Scientist: The target is a glutathione peroxidase from Gammaproteobacteria: MRSFLPEVTALLFSSSLLAGECSTVLDYDLRLLAGESELNLCEAYPDKVLLVVNTASKCAFTGQYEGLEALYDEYRERGLVVLGFPSNDFGAQEPGSEQEIQNFCRSTYSVGFPMFAKTSVRGETAAPFWKNLATVSGTVPKWNFHKYLIDRNGDFVAEFSSLTQPQSVRLREQIEALLQD

The starting design is a 63-residue minibinder: RKKLDKEEKEVVKKFIKKVKEILKNGEELSEPDKENLLYLHDEGYIDFEKYKGEDFDEELKNF

Predicted starting complex, target first:
């Protein structure tokens, strides 16, 4: 007679898989440049330091693409991602199609960091992601190559004007500090 | 507006040097360079009055 196995068990610990709630800064579905793929920034870049940059191909500062790629290459293994957002909002300096923009970034500057759909970054027509960044930072982009820095928790930390080059000491020290948290 | 740090001032100085060389060579500023000059002035990083009487004074008047 066998009557001695109470199988009690399911020790499924619900993982509270919410390894941090999605920040309101990053909870946006955004389309990648020159394609149909979309991603949510929280889902795509968990626990990353993000440098968010509005860009243009025909600006006096367009050479900053080289320094942005170098910054991404240097810090990507430690958790930095550079996010590029082409915009025609300043001086009409991004007039081309998304395919033309992608070809320019790849052929001229070998950009390897993620680039997003061409968008508006200021005023009433600004994309919701950019409107919210301006609200939480208190600063609207004033020109091409404005930069927002977002920590691993998805919180806005700092902004940098178009005059702050990617190789600047002030920007790199902030990135280093955020990567050590 | 916001005070420029040393590195940012050097960026402005290099751009102004570029503009002066273009005009000294008898060339016109490109549209991106004109727009960048206006941006720098509008943000208070340069003062067009400071450059009156220089090679690009006439170019400044047309902005």
């Amino acid at each position: 007679m066998r009557s001695f196995l109470p199988e009690v068990t399911a020790l499924l610990f619900s993982s509270s898989l919410l390894a941090g709630e999605c920040s309101t800064v990053l909870d946006y579905d955004l389309r990648l440049l020159a394609g149909e793929s979309e991603l949510n920034l929280c889902e795509a870049y968990p626990d990353k330091v993000l440098l968010v940059v509005n860009t243009a191909s025909k600006c006096a500062f367009t050479g900053q693409y080289e320094g942005l790629e170098a910054l991404y290459d240097e810090y990507r293994e430690r958790g930095l991602v550079v996010l590029g957002f082409p915009s025609n909002d300043f001086g009409a300096q991004e007039p081309g199609s998304e395919q033309e923009i992608q070809n320019f970034c790849r052929s001229t500057y070998s950009v390897g960091f993620p680039m997003f759909a061409k968008t508006s970054v200021r005023g009433e027509t600004a994309a919701p992601f950019w409107k919210n960044l301006a609200t939480v930072s208190g600063t609207v982009p004033k020109w091409n190559f404005h930069k927002y820095l977002i920590d691993r928790n998805g919180d806005f930390v700092a902004e940098f004007s178009s005059l702050t080059q990617p190789q600047s000491v002030r920007l790199r020290e902030q990135i280093e500090a955020l990567l050590q948290d | 507006r916001k005070k420029l740090d040393k590195e940012e001032k050097e960026v402005v100085k290099k751009f102004i040097k570029k503009v002066k060389e273009i005009l000294k060579n008898g060339e016109e500023l490109s549209e991106p360079d004109k727009e960048n000059l206006l941006y720098l002035h509008d943000e208070g990083y340069i003062d067009f009055e400071k450059y009156k009487g220089e090679d690009f004074d006439e170019e400044l008047k047309n902005f």

Where do they meet?

Colleague: Mostly on target loops. The binder's opening loop and first helix lie along the target's Glu159 to Arg170, with several side chains around Leu163. Its second helix covers the target's Lys58 to Phe61, Gly91, Lys142 and Trp143. All structures and binding changes here are computational predictions, not observations.

Scientist: What happens with binder aspartate 5 to alanine and phenylalanine 15 to histidine?

Colleague: Computed binding goes down. Ala5 cannot keep the salt bridge to target Arg170. His15 lies against target Ala60 and Phe61, where Phe15 only grazes Ala60, but binder Leu40 loses target Leu163. The losses may outweigh the gain, and the starting design remains our reference for comparison.

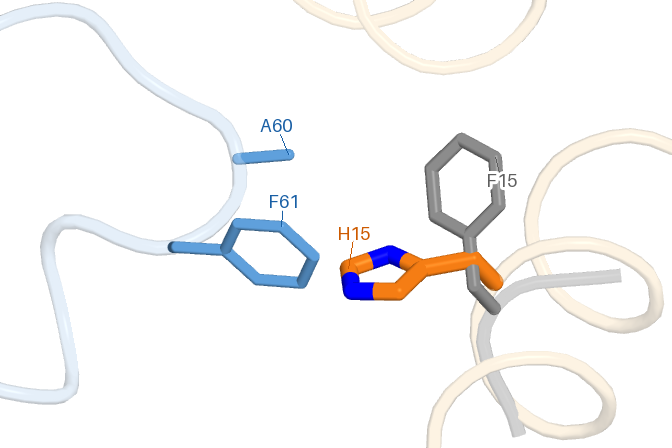
Phenylalanine 15 to histidine beside target Ala60 and Phe61, with the old side chain gray, the new one orange and target residues blue. Here and below, any dashes link polar atoms that lie close in one sampled model; the discussion ignores those that don't recur across predictions.

Scientist: And glutamate 35 to leucine, in the second helix?

Colleague: This mutant comes out ahead in the prediction and becomes the reference. Leu35 keeps glutamate's contacts with target Gly91 and Trp143 and adds Gln93. A hydrophobic side chain probably suits the tryptophan ring better than a carboxylate, which is costly to shield from water.

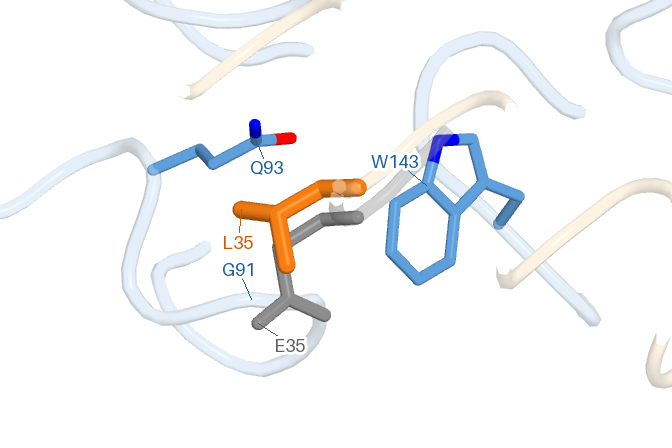
Glutamate 35 to leucine, with target Gly91, Gln93 and Trp143.

Scientist: Leucine 60 to isoleucine?

Colleague: Computed binding is essentially unchanged, so the reference stays. Neither side chain makes lasting contact with the target from this spot in the third helix.

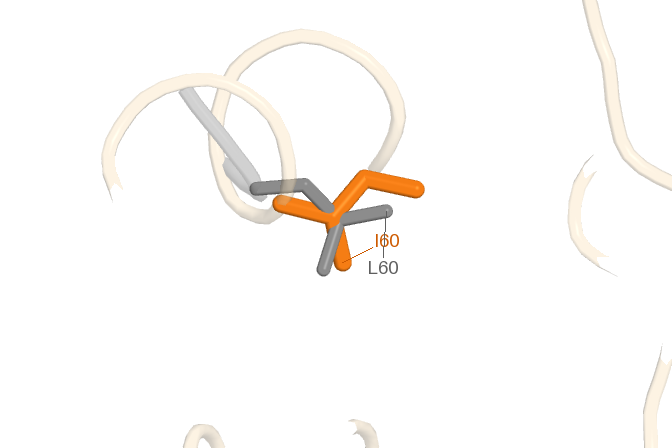
Leucine 60 to isoleucine, with no target residue near enough to draw.

Scientist: What about lysine 2 to glutamine, glutamate 7 to isoleucine, leucine 35 to alanine and glutamate 43 to isoleucine?

Colleague: Together they are predicted to destabilize the complex greatly. In the reference, Lys2 pairs with target Glu159, and Glu7 rests on target Ser168 and Val169, hydrogen-bonding to the latter's backbone. Leu35 covers target Trp143, and Glu43 meets target Lys142. The mutant cannot be placed reliably, so its contacts are unknown and no single swap takes the blame.

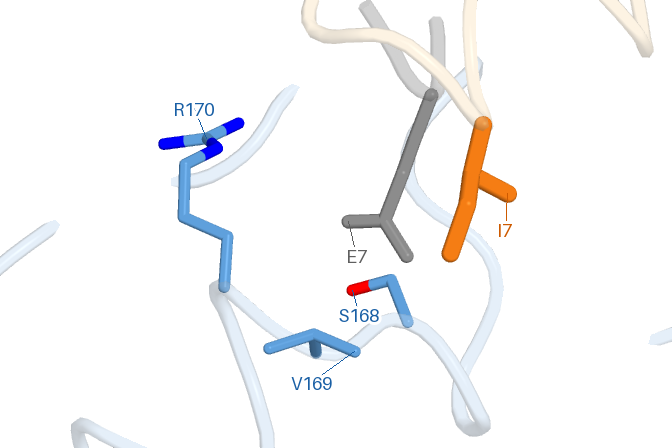
Glutamate 7 to isoleucine, with target Ser168, Val169 and Arg170.

Scientist: Valine 11 to arginine with glutamate 43 to aspartate?

Colleague: Computed binding drops sharply, again without a trustworthy arrangement of the complex. Arginine may be too bulky where Val11 meets target Gln165, or the shorter aspartate may fall short of target Lys142.

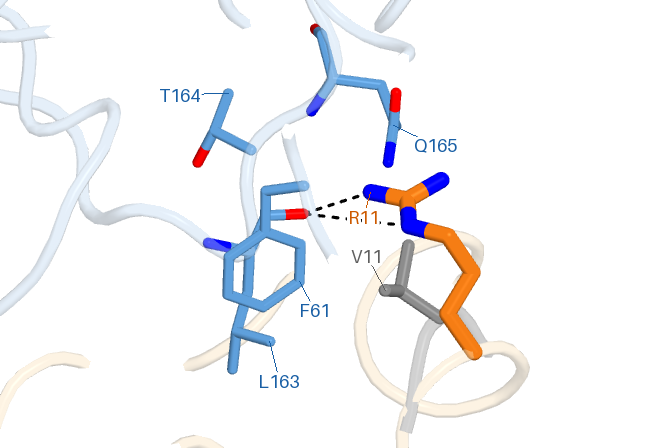
Valine 11 to arginine, with target Phe61, Leu163, Thr164 and Gln165.

Scientist: How about proline 32 to glutamate, aspartate 33 to tyrosine, histidine 41 to asparagine and aspartate 47 to serine?

Colleague: The modelled interface improves, and all four swaps join the reference. Glu32 lies against target Lys58 and Cys59, as proline does, and its charge may complement the lysine. Tyr33 settles onto target Ala60, which aspartate only brushes. Positions 41 and 47 stay off the target. The first two swaps seem likelier contributors, but neither is isolated.

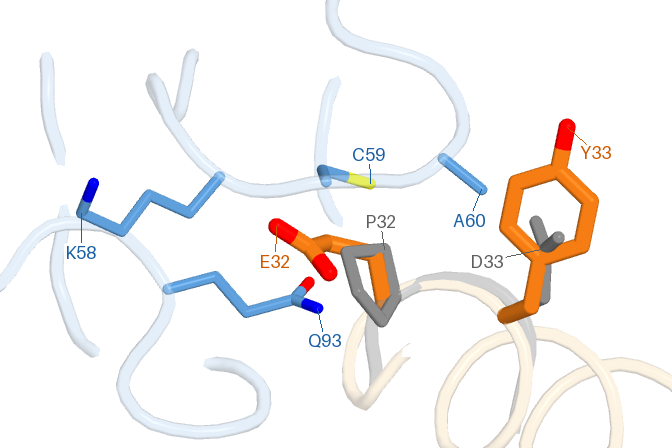
Proline 32 to glutamate and aspartate 33 to tyrosine, with target Lys58, Cys59, Ala60 and Gln93.

Scientist: Phenylalanine 15 to histidine with asparagine 36 to valine?

Colleague: That pair comes out behind in the prediction. Position 15 still skims target Ala60, and Val36 keeps asparagine's contacts with target Ala60 and Phe61, so the contacts don't explain the loss.

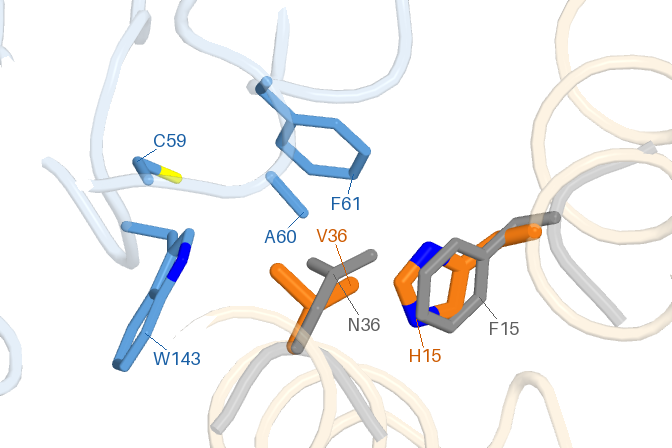
Asparagine 36 to valine and phenylalanine 15 to histidine, with target Cys59, Ala60, Phe61 and Trp143.

Scientist: Asparagine 36 to alanine with aspartate 55 to glycine?

Colleague: These are predicted to strengthen binding, and both enter the reference. Ala36 trades asparagine's fuller contacts for a light touch on target Ala60 and Trp143, while binder Glu32 now also reaches Ala60. A small, helix-friendly residue may help the helix seat itself. Loop position 55 stays clear of the target, though glycine could contribute indirectly.

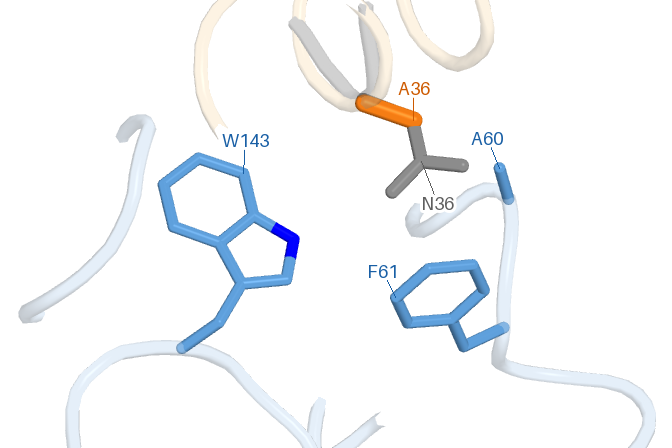
Asparagine 36 to alanine, with target Ala60, Phe61 and Trp143.

Scientist: What of valine 11 to glutamate, valine 12 to leucine, phenylalanine 15 to tyrosine and leucine 35 to glutamate?

Colleague: The modelled interface deteriorates badly. Glu11 gains a hydrogen bond to target Gln165, but Leu12 has less hold than valine on target Leu163, and Tyr15 merely grazes target Ala60 and Phe61. Glu35 keeps target Trp143 but loses Gly91 and Gln93. Poorer hydrophobic packing plausibly outweighs the new bond.

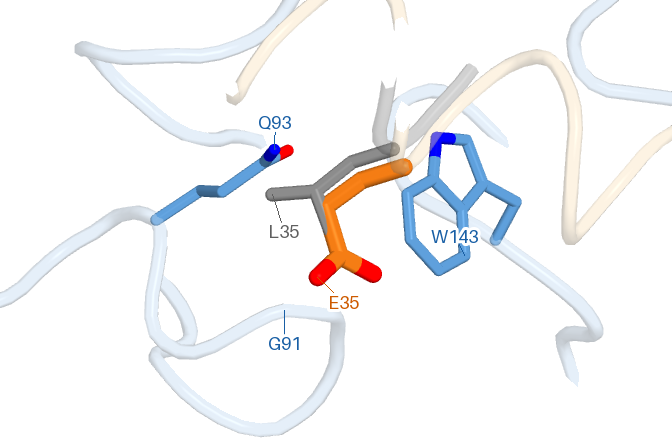
Leucine 35 to glutamate, with target Gly91, Gln93 and Trp143.

Scientist: Valine 11 to glutamine, valine 12 to arginine, leucine 35 to isoleucine and tyrosine 45 to leucine?

Colleague: This mutant falls far behind in the prediction, and its placement is uncertain. In the reference, Val12 and Tyr45 both lean on target Leu163, so adding a charge and removing a ring could spoil that patch. The other two swaps may matter too.

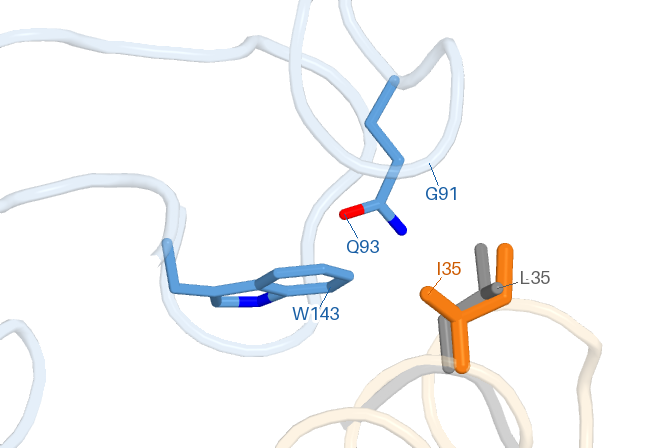
Leucine 35 to isoleucine, overlaid on the earlier design's pose, with target Gly91, Gln93 and Trp143.

Scientist: Phenylalanine 15 to isoleucine and leucine 40 to isoleucine?

Colleague: Computed binding goes down steeply. Ile15 meets target Phe61 instead of skimming Ala60, but Ile40 lets go of target Leu163, and binder Leu35 loses target Gly91.

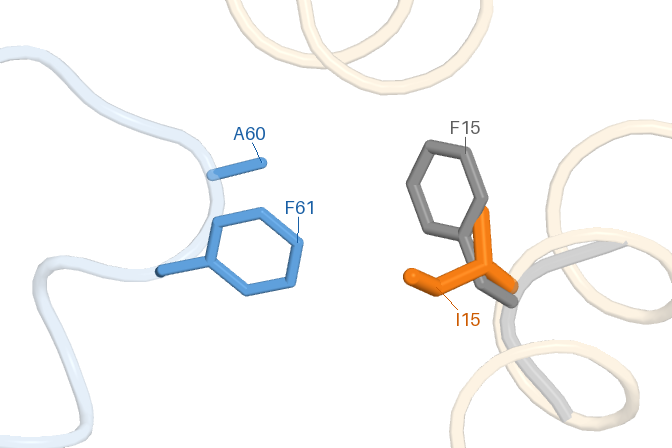
Phenylalanine 15 to isoleucine, with target Ala60 and Phe61.

Scientist: And leucine 40 to isoleucine alone?

Colleague: It is predicted to weaken binding, though less than the pair. Full contact with target Leu163 dwindles to a graze. Isoleucine is just as hydrophobic but branches nearer the backbone, so shape probably matters here.

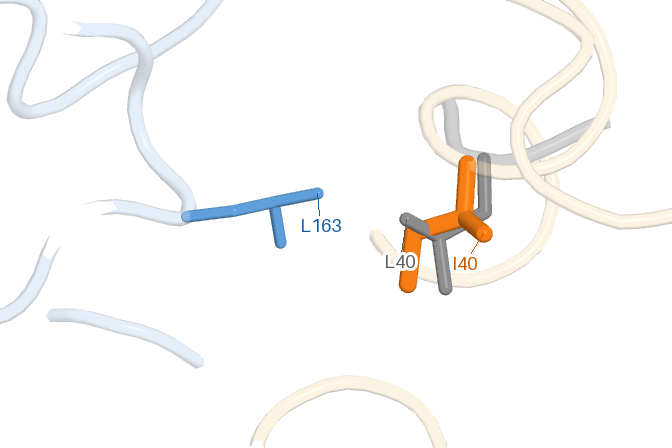
Leucine 40 to isoleucine, with target Leu163.

Scientist: Glutamate 21 to serine?

Colleague: Predicted binding holds about level, and the swap isn't kept. Neither residue engages the target from this part of the first helix.

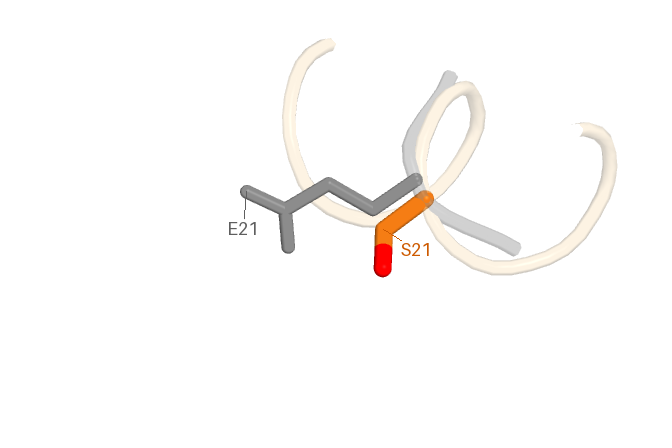
Glutamate 21 to serine, with no target residue near enough to draw.

Scientist: Lysine 2 to glutamine with valine 11 to leucine?

Colleague: The pair is predicted to destabilize the complex. Leu11 keeps target Gln165 and adds Leu163, but neutral Gln2 gives up the salt bridge to target Glu159. That lost charge pairing may be the cost, though the swaps aren't separated.

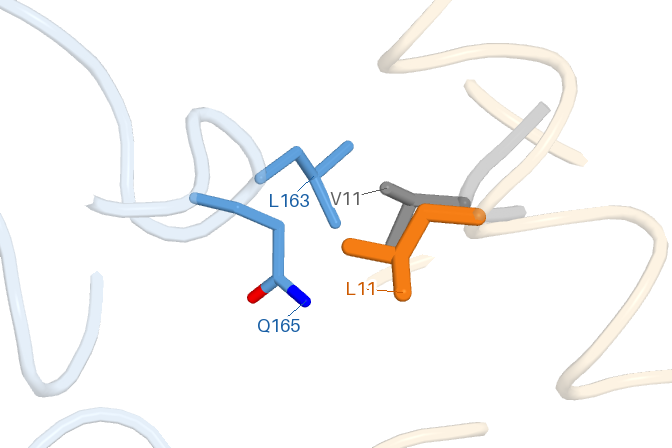
Valine 11 to leucine, with target Leu163 and Gln165.

Scientist: Leucine 40 to isoleucine with glutamate 54 to glycine?

Colleague: The modelled interface deteriorates. Ile40 again scarcely reaches target Leu163, while loop position 54 has no target partner before or after. This resembles Ile40 alone, suggesting glycine changes little.

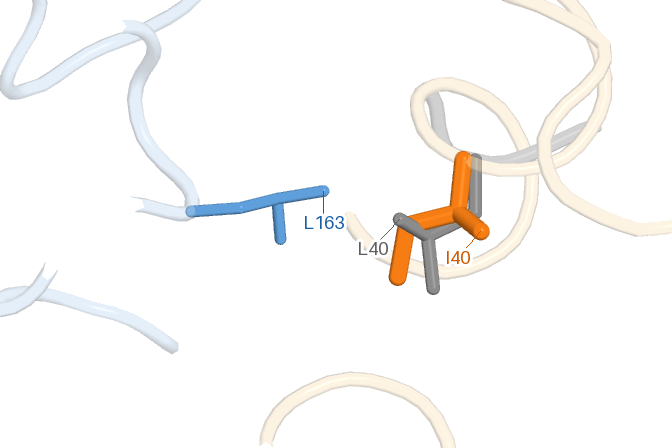
Leucine 40 to isoleucine beside target Leu163.

Scientist: Glutamate 32 to phenylalanine with leucine 35 to glutamate?

Colleague: These are predicted to weaken binding greatly. Phe32 retains target Lys58 but loses Cys59 and Ala60. Glu35 loses target Gln93 and puts a charge back beside Trp143, reversing a swap that helps on its own.

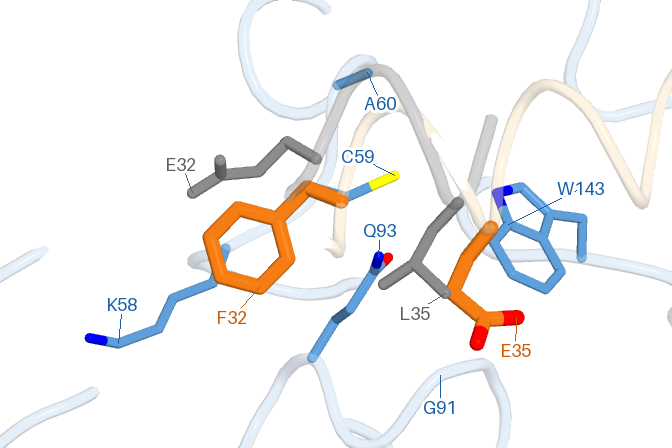
Leucine 35 to glutamate and glutamate 32 to phenylalanine, with target Lys58, Cys59, Ala60, Gly91, Gln93 and Trp143.

Scientist: Which design leads overall?

Colleague: The one carrying Glu32, Tyr33, Leu35, Ala36, Asn41, Ser47 and Gly55. It comes out far ahead of the start in the prediction, with a confidently modelled interface: RKKLDKEEKEVVKKFIKKVKEILKNGEELSEEYKLALLYLNDEGYISFEKYKGEGFDEELKNF

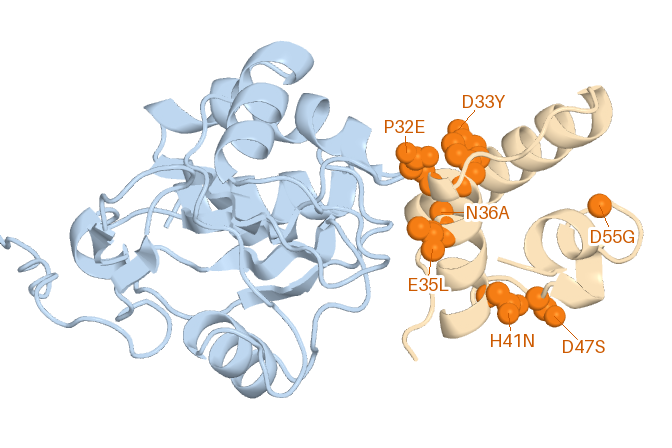
The final complex, with the target pale blue, the binder pale orange and side chains that differ from the start as orange spheres.

Scientist: So what does this target want from a binder?

Colleague: The predictions favor well-fitted hydrophobic contacts flanked by polar ones. The clearest evidence is for leucine at binder position 35, against target Gly91, Gln93 and Trp143, and leucine at 40, against target Leu163. Binder Leu4, Val12 and Tyr45 also surround Leu163. Binder Tyr39, never varied, spans target Phe61, Lys142, Trp143 and Ser162.

Among the binder's charged residues, the favored design keeps Lys2 for target Glu159, Asp5 and Glu8 for target Arg170, Glu7 for the nearby backbone, and Glu43 against target Lys142. Near target Ala60, it has Glu32, Tyr33 and a small Ala36. Support for these comes only from contacts or combined swaps.

The predictions argue against glutamate at 35 and isoleucine at 40. Every mutant that alters Val11, Val12 or Phe15, or removes a salt bridge, also falls behind, though always with other swaps present.